# Shaping a helical minibinder against a DUF705 protein

The target is a DUF705 domain-containing protein from the Archangiaceae, and the sequence used here may represent one domain of it.

Target sequence: MTSPAAPSPAIYVDVDDTLVRSFGAKRIPMTGMVERVRELAQKGATLYLWSTGGAEYARRTAAELGLEDCFQAFLPKPEVLIDDRALEDWKVSEIHPAACHSMRLEDILRTRRG

The starting binder is a helical protein of 73 residues: QNARFPAERRNIANDLADYALAQGEREFSPELLEEMEDAITAIVNDFDLSPAQRRRFKRGLMKEFRAAFRRLQ

Predicted structure:
Amino acid sequence: MTSPAAPSPAIYVDVDDTLVRSFGAKRIPMTGMVERVRELAQKGATLYLWSTGGAEYARRTAAELGLEDCFQAFLPKPEVLIDDRALEDWKVSEIHPAACHSMRLEDILRTRRG
Amino acid sequence: QNARFPAERRNIANDLADYALAQGEREFSPELLEEMEDAITAIVNDFDLSPAQRRRFKRGLMKEFRAAFRRLQ
């Protein structure tokens, strides 16, 4: 039992226009995506929430939605990446919230591994 | 902008309807409809659409909001 990295893909979830839509002071939950995050967490997915608004903004938003315990961590979105591989070479699945809402959970949980 | 716009429009409409119902709205009052028009305008303005595309997207979105609001009651 030496496979510490074996099972779940790391899934990064955005805040704005992914879990909430904002206009003025109002924030409208995207209930389909909120439920999807809960379902992924219940399936044991490793989830991170990130935002250009920063880690505390991400955490607060998750708390407001009742999702704080679903995420391993809250992060800012990176503005600079220092990595020996270009981002497009990372073998990451990109899923739009509209597609995510209608996809099967097993299809979301598929890991892209080069 | 891309092939996801029709699904995204339906999702936005459903989210707006859920929001209105969560606020206790049960009828199409002038106040509710004005609030939804403002929200729809703000949301649609974030898309990279021509003025004509924006008008069509807004009309479709309001129509779908009304349908979702009635259906979810």

The site on the target comprises strand residues R21, S22, F23 and K26 to P29, loop residues G24, M30 and H96, and helical residues T31, A98 and H101. At the outset, binder helix 1 sets R4 against target H96, I12 against R21, and Y19 against K26 and I28. Binder D15 forms a salt bridge with target R21, touches M30 and hydrogen bonds to the backbone of T31, while binder D18 also hydrogen bonds to T31. From helix 2, binder E35 pairs with target K26, and A39 rests on F23.

All structures and changes in binding described here are computed, and none has been confirmed by measurement. Each design is made from and compared with the template, the best sequence up to that point. Substitutions always refer to the binder.

## 1. R4Y and D18E

The R4Y/D18E variant shows essentially unchanged predicted binding. Both positions lie in helix 1. Y4 gives up the arginine's contact with target H96, and E18 lies against target T31 without the aspartate's hydrogen bond. Binder E8 gains a salt bridge with target R21, which may offset these losses. The template is unchanged.

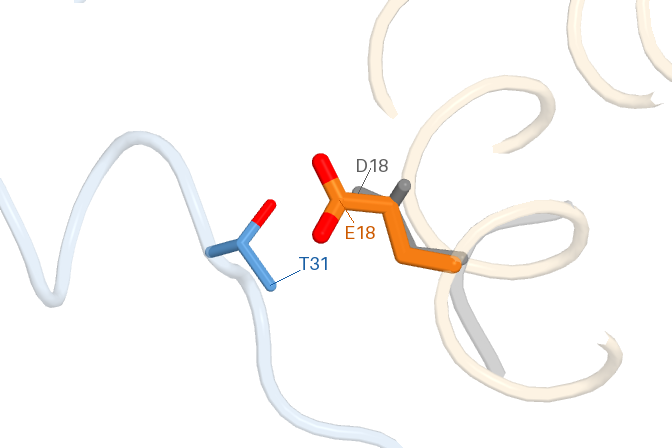
D18E beside target T31, with the old side chain in gray, the new one in orange and target residues in blue. The close-ups each come from a single predicted structure, whose polar contacts are dashed; the text follows the consensus of the predictions, so the two can differ.

## 2. I12M and D18I

Together, I12M and D18I are predicted to improve binding greatly. In helix 1, the flexible M12 keeps the contact with target R21 and also reaches F23. I18 replaces a hydrogen bond to target T31 with nonpolar packing, which suits threonine's methyl group. Meanwhile, binder D15 adds a hydrogen bond to T31, L16 meets F23, and I43 meets R21. Broader hydrophobic contact plausibly explains the gain, although the two substitutions cannot be credited separately. This design becomes the template.

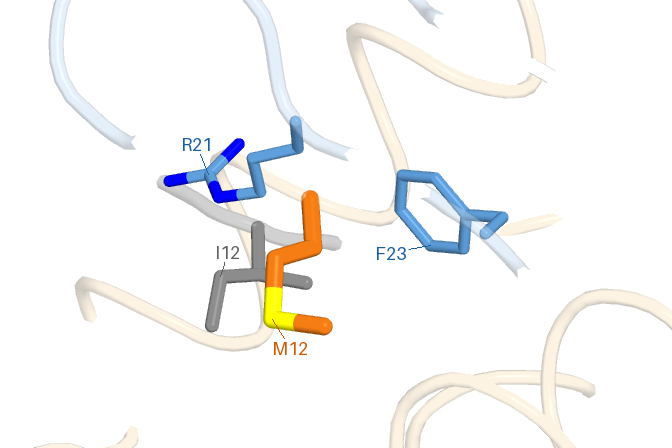
I12M with target R21 and F23.

## 3. D15Y and L16W

The binder with D15Y and L16W falls far below the template in predicted binding, and no reliable bound arrangement emerges. In the template, these helix 1 neighbors do different jobs: D15 makes polar bonds to target R21 and T31, while L16 sits against F23 and I28. Two large rings probably crowd this region, and tyrosine also removes the negative charge. Neither is kept.

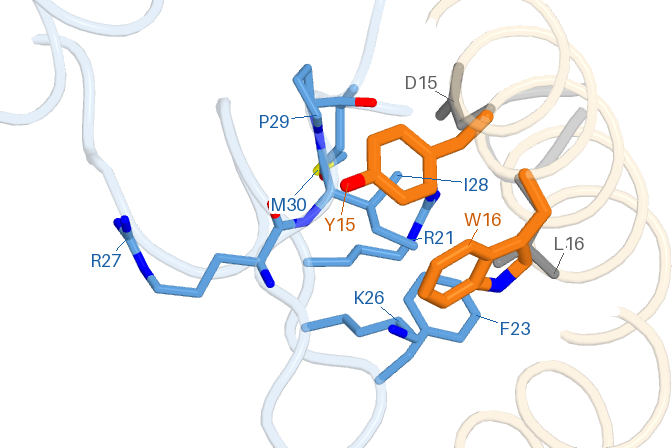
D15Y and L16W overlaid on the template's pose, near target R21, F23, I28 and M30.

## 4. N11Q

Carrying N11Q, the modelled complex appears more stable than the template's. N11, in helix 1, hydrogen bonds to target H101. Glutamine, longer by one methylene, instead reaches the backbone of target A98 while lying against H101. The extra reach seems to outweigh a lost contact between binder L16 and target I28. N11Q joins the template.

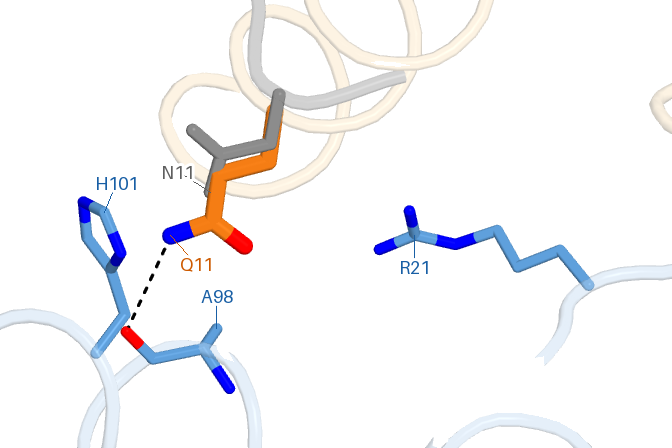
N11Q with target R21, A98 and H101.

## 5. L16E and I18L

With L16E and I18L in place, the target is predicted to be engaged far worse, and the binder has no convincing placement. L16E puts a carboxylate where leucine covers target F23, and burying a charge against that ring is the likelier cause. I18L only alters the branching beside target T31, but its effect is not isolated. The template stands.

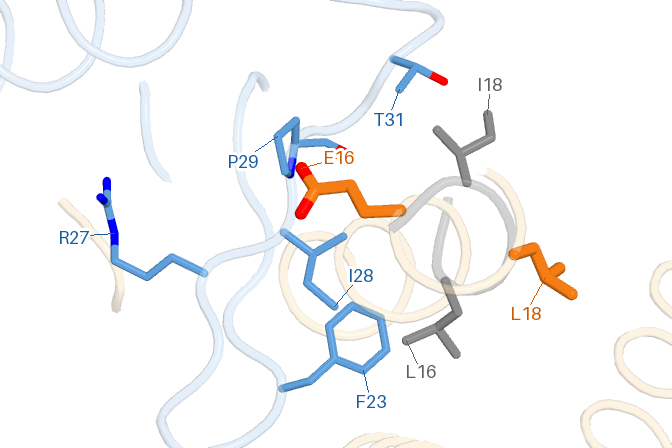
L16E and I18L overlaid on the template's pose, near target F23, I28 and T31.

## 6. I43Y

Taken alone, I43Y is expected to bind about as tightly as the template. This helix 2 position touches target R21 and F23 with either side chain, and binder L16 regains its contact with I28. There is apparently room for a ring, though tyrosine brings no clear advantage and is not adopted.

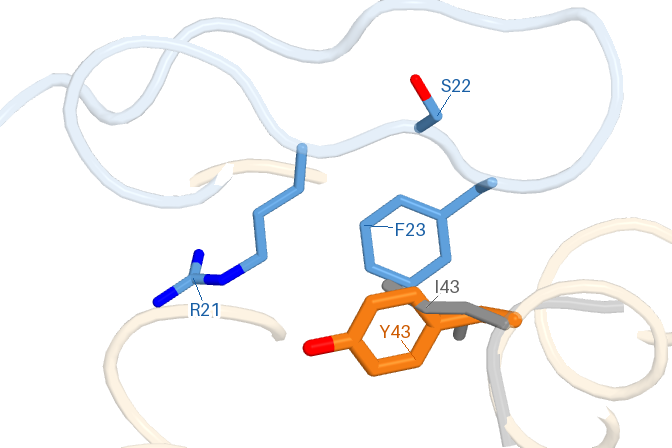
I43Y with target R21, S22 and F23.

## 7. P30A

The P30A variant shows reduced predicted binding. Neither residue makes steady contact with the target, yet the binder shifts. Its E35, M36 and D38 gain contacts around target G24 and K26, while L16 leaves F23 and I43 leaves R21. Proline's rigid ring may set the start of helix 2 and so position the interface from a distance. P30 stays.

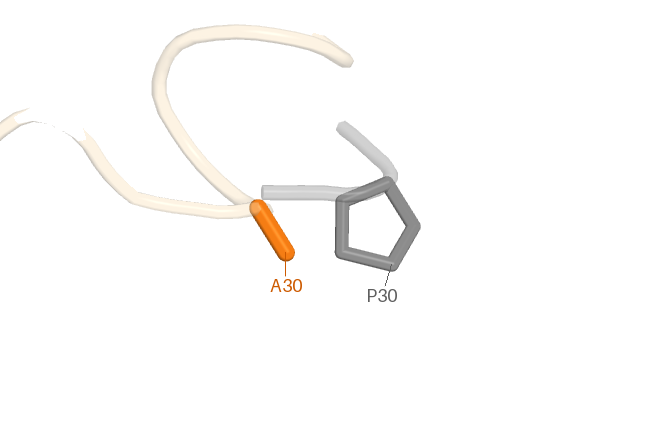
P30A, with no target residue close enough to be drawn.

## 8. E8D

E8D is predicted to impair binding. E8, in helix 1, rests against target A98, whereas D8 only grazes A98 and R21. Since the charge is conserved, the loss probably reflects the shorter reach of aspartate. The template keeps E8.

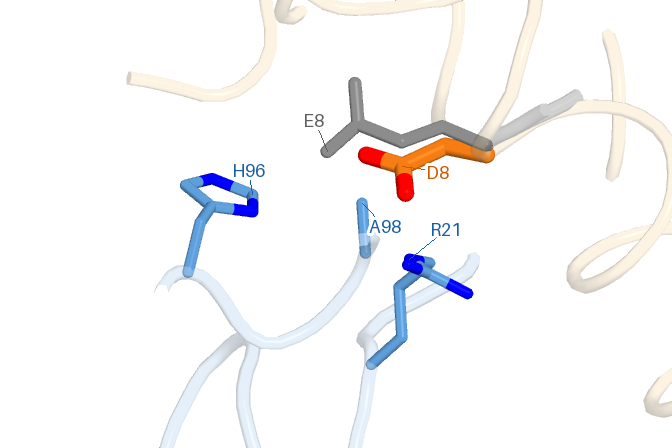
E8D with target R21, H96 and A98.

## 9. E8T and M12Y

The binder with E8T and M12Y is computed to underperform the template severely, and it finds no dependable binding position. Threonine shortens the side chain facing target A98, and its branched shape is less favorable in a helix. Tyrosine puts a rigid ring where methionine fits against target R21 and F23. Either could be responsible, and both are dropped.

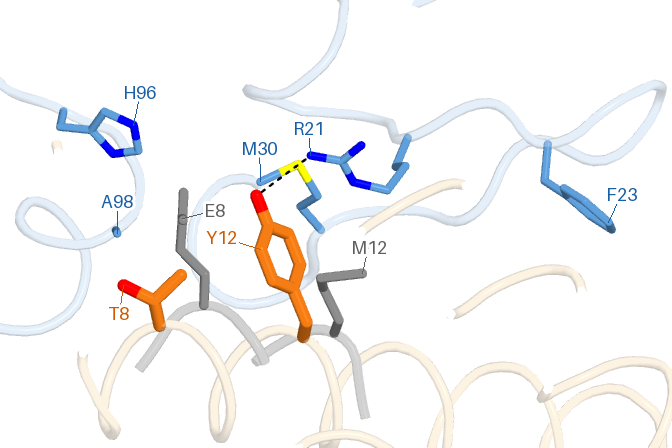
E8T and M12Y near target R21, F23, M30, H96 and A98.

## 10. E8A, L16F and E35Q

Carrying E8A, L16F and E35Q, the predicted complex appears less stable. The binder moves, so that A8 touches target A98 and H101, and F16 spreads across F23, I28 and M30. Neutral Q35 loses the salt bridge to target K26 and lies by F23 and G24. Binder F5 and Q11 gain contacts, but M12 loses both R21 and F23, and D15 loses its salt bridge to R21. The new contacts apparently fail to repay the old ones, so the template is retained.

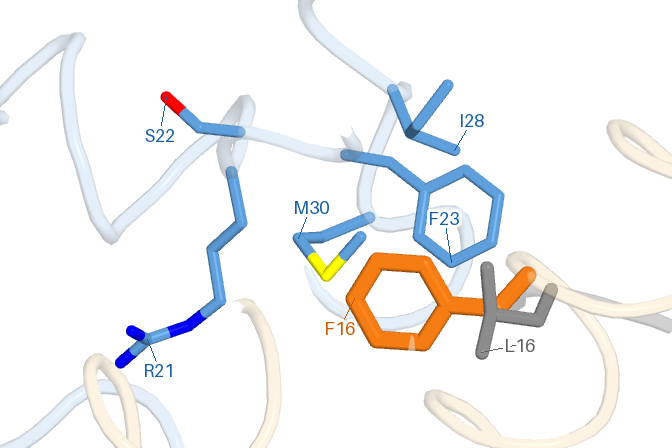
L16F with target R21, S22, F23, I28 and M30.

## 11. F28L, I43F and R56Q

With F28L, I43F and R56Q in place, the modelled binder engages the target better. Only position 43 touches the target directly, and its new ring keeps the contacts with R21 and F23. Position 28 lies in a loop and position 56 in helix 3. Binder L16 regains target I28, and M36 and A39 meet K26 as Y19 leaves it. Phenylalanine suits an arginine and an aromatic neighbor, but tyrosine here made little difference, so the noncontacting changes may matter too. All three enter the template.

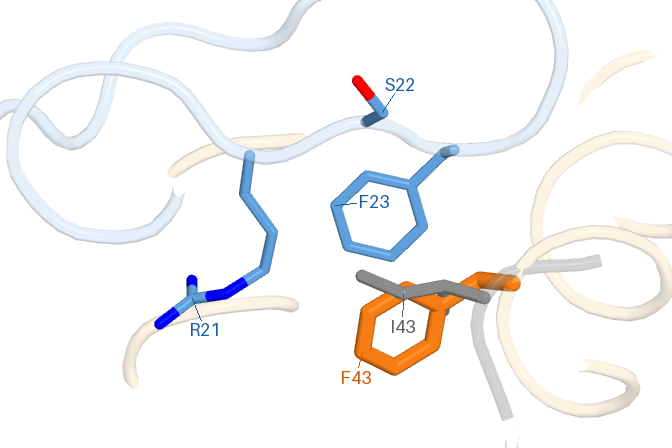
I43F with target R21, S22 and F23.

## 12. R4A and D15E

The R4A/D15E variant is expected to bind less tightly than the template. A4 loses the contacts that arginine now makes with target A98 and A99. E15 still touches target M30 and forms a salt bridge with R21, which D15 lacks in this template, but it forfeits the hydrogen bonds to T31. Binder Q11 recovers its bond to the A98 backbone, while L16 leaves I28 and M36 leaves K26. The shorter aspartate may fit T31 better, although R4A could also contribute. Neither is carried forward.

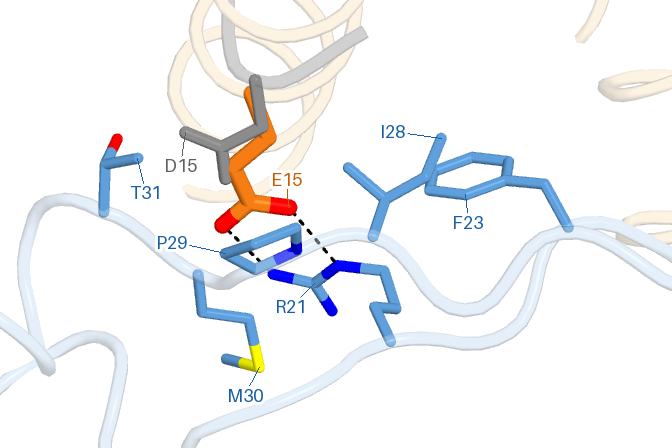
D15E near target R21, F23, M30 and T31.

## 13. A7V

The A7V variant shows about the same predicted binding. Neither side chain at this helix 1 position holds a contact with the target, so the added methyl groups seem to have little to act on. The template keeps A7.

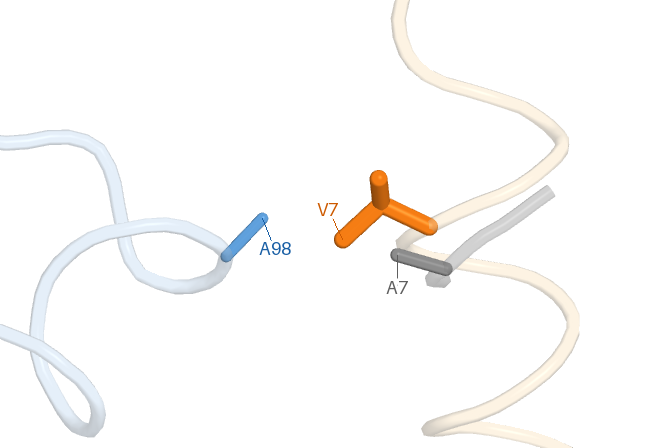
A7V near target A98.

## 14. Q1S and A39E

Together, Q1S and A39E are predicted to weaken binding. The terminal residue stays clear of the target in both forms. E39 preserves alanine's contacts with target F23 and K26 and adds a hydrogen bond to the A25 backbone, while binder Y19 replaces M36 against K26. Stripping water from a carboxylate beside F23 may cost more than the new bond returns. Both substitutions are set aside.

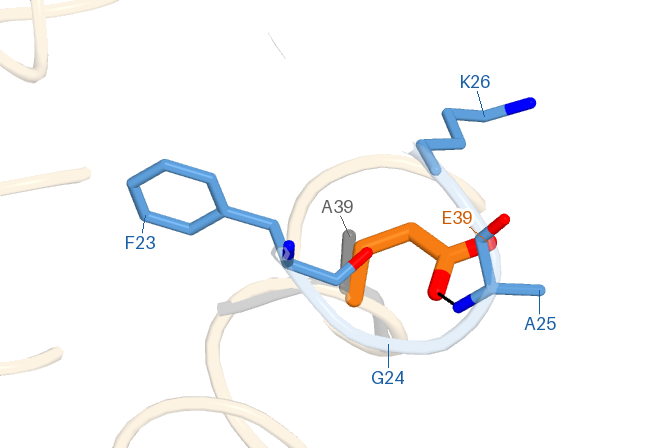
A39E with target F23, G24, A25 and K26.

## 15. L16Y and L61R

The binder with L16Y and L61R fares far worse than the template in predicted binding, with no trustworthy model of the complex. Tyrosine adds bulk and a hydroxyl where leucine fits against target F23 and I28. L61, in helix 3, only brushes F23, and a charge there could disturb the binder's own packing. The template is unchanged.

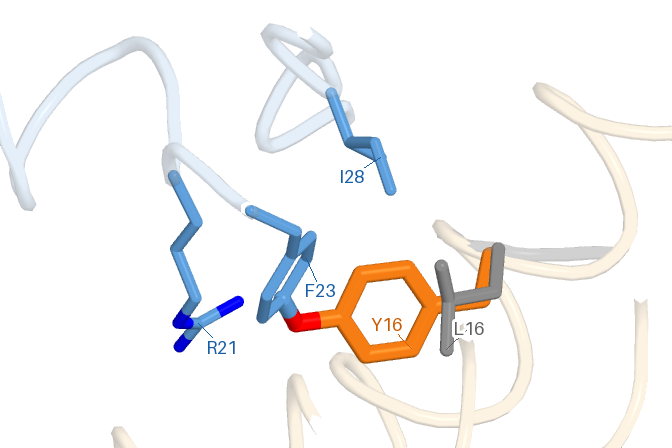
L16Y near target R21, F23 and I28.

## 16. E25R and F47M

Carrying E25R and F47M, the computed complex appears more stable. Both positions lie in binder loops and make no steady contact with the target before or after, so the contacts do not explain the gain. This design becomes the template.

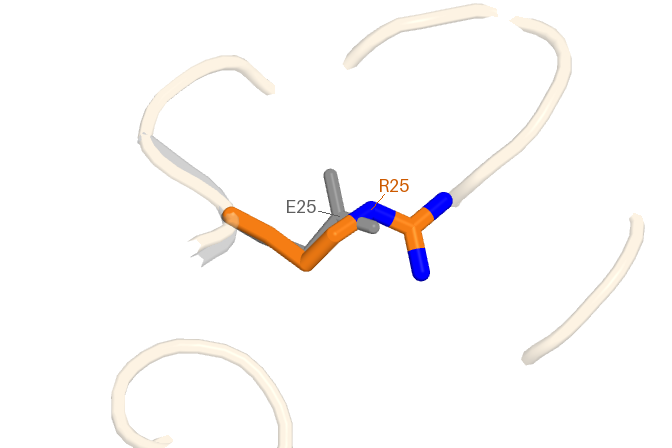
E25R, with no target residue close enough to be drawn.

## 17. P6R

With P6R in place, the target is predicted to be engaged about as well as by the template. Neither residue at this helix 1 position maintains a contact with the target. Unlike P30, this proline appears replaceable, but the substitution offers no clear gain and is not kept.

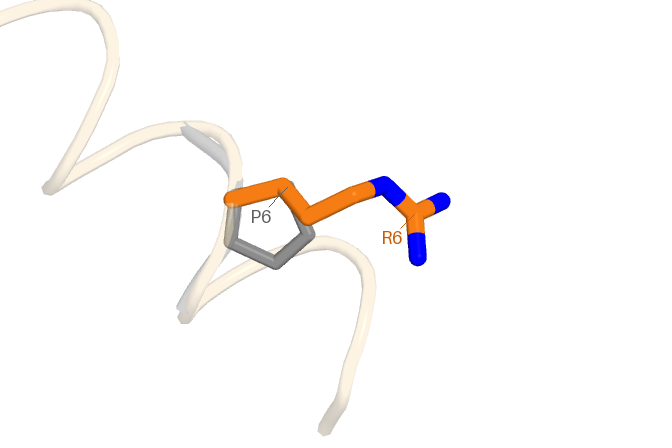
P6R, with no target residue close enough to be drawn.

## The resulting binder and what the target favors

Design 16 is the best overall. It carries N11Q, I12M, D18I, E25R, F28L, I43F, F47M and R56Q, its interface is modelled with confidence, and its predicted binding is far better than that of the starting binder.

Final sequence: QNARFPAERRQMANDLAIYALAQGRRELSPELLEEMEDAITAFVNDMDLSPAQRRQFKRGLMKEFRAAFRRLQ

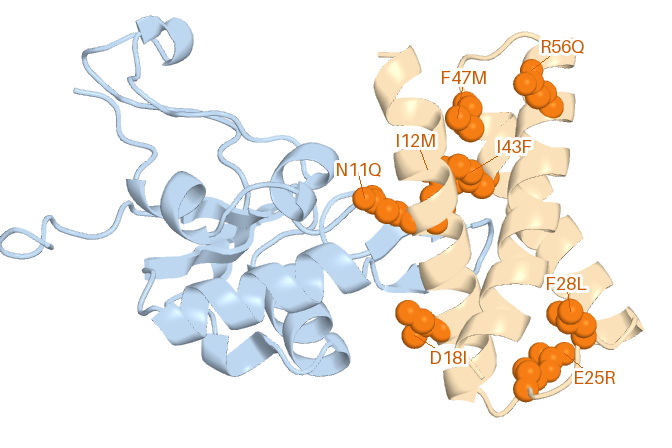
The final complex, with the target in pale blue, the binder in pale orange and side chains that differ from the start as orange spheres.

The predictions favor a nonpolar cover over target R21, F23 and I28. The binder supplies it with flexible methionine at 12, leucine at 16, small alanine at 39 and a hydrophobic residue at 43, where a ring is tolerated. Beside target T31, they favor aspartate at 15 for hydrogen bonding and isoleucine at 18 for packing. Near target A98, reach appears to matter: glutamate is preferred to aspartate at 8, and glutamine to asparagine at 11, although Q11 holds no steady contact in the final model. Target K26 is met by a salt bridge from binder E35 and by packing from Y19, M36 and A39.

The predictions argue against aromatic residues at binder positions 12, 15 and 16, and against acidic ones at 16 and 39 beside target F23, although each was tried only alongside other substitutions. They also favor preserving binder P30, which seems to hold the interface in position without touching the target.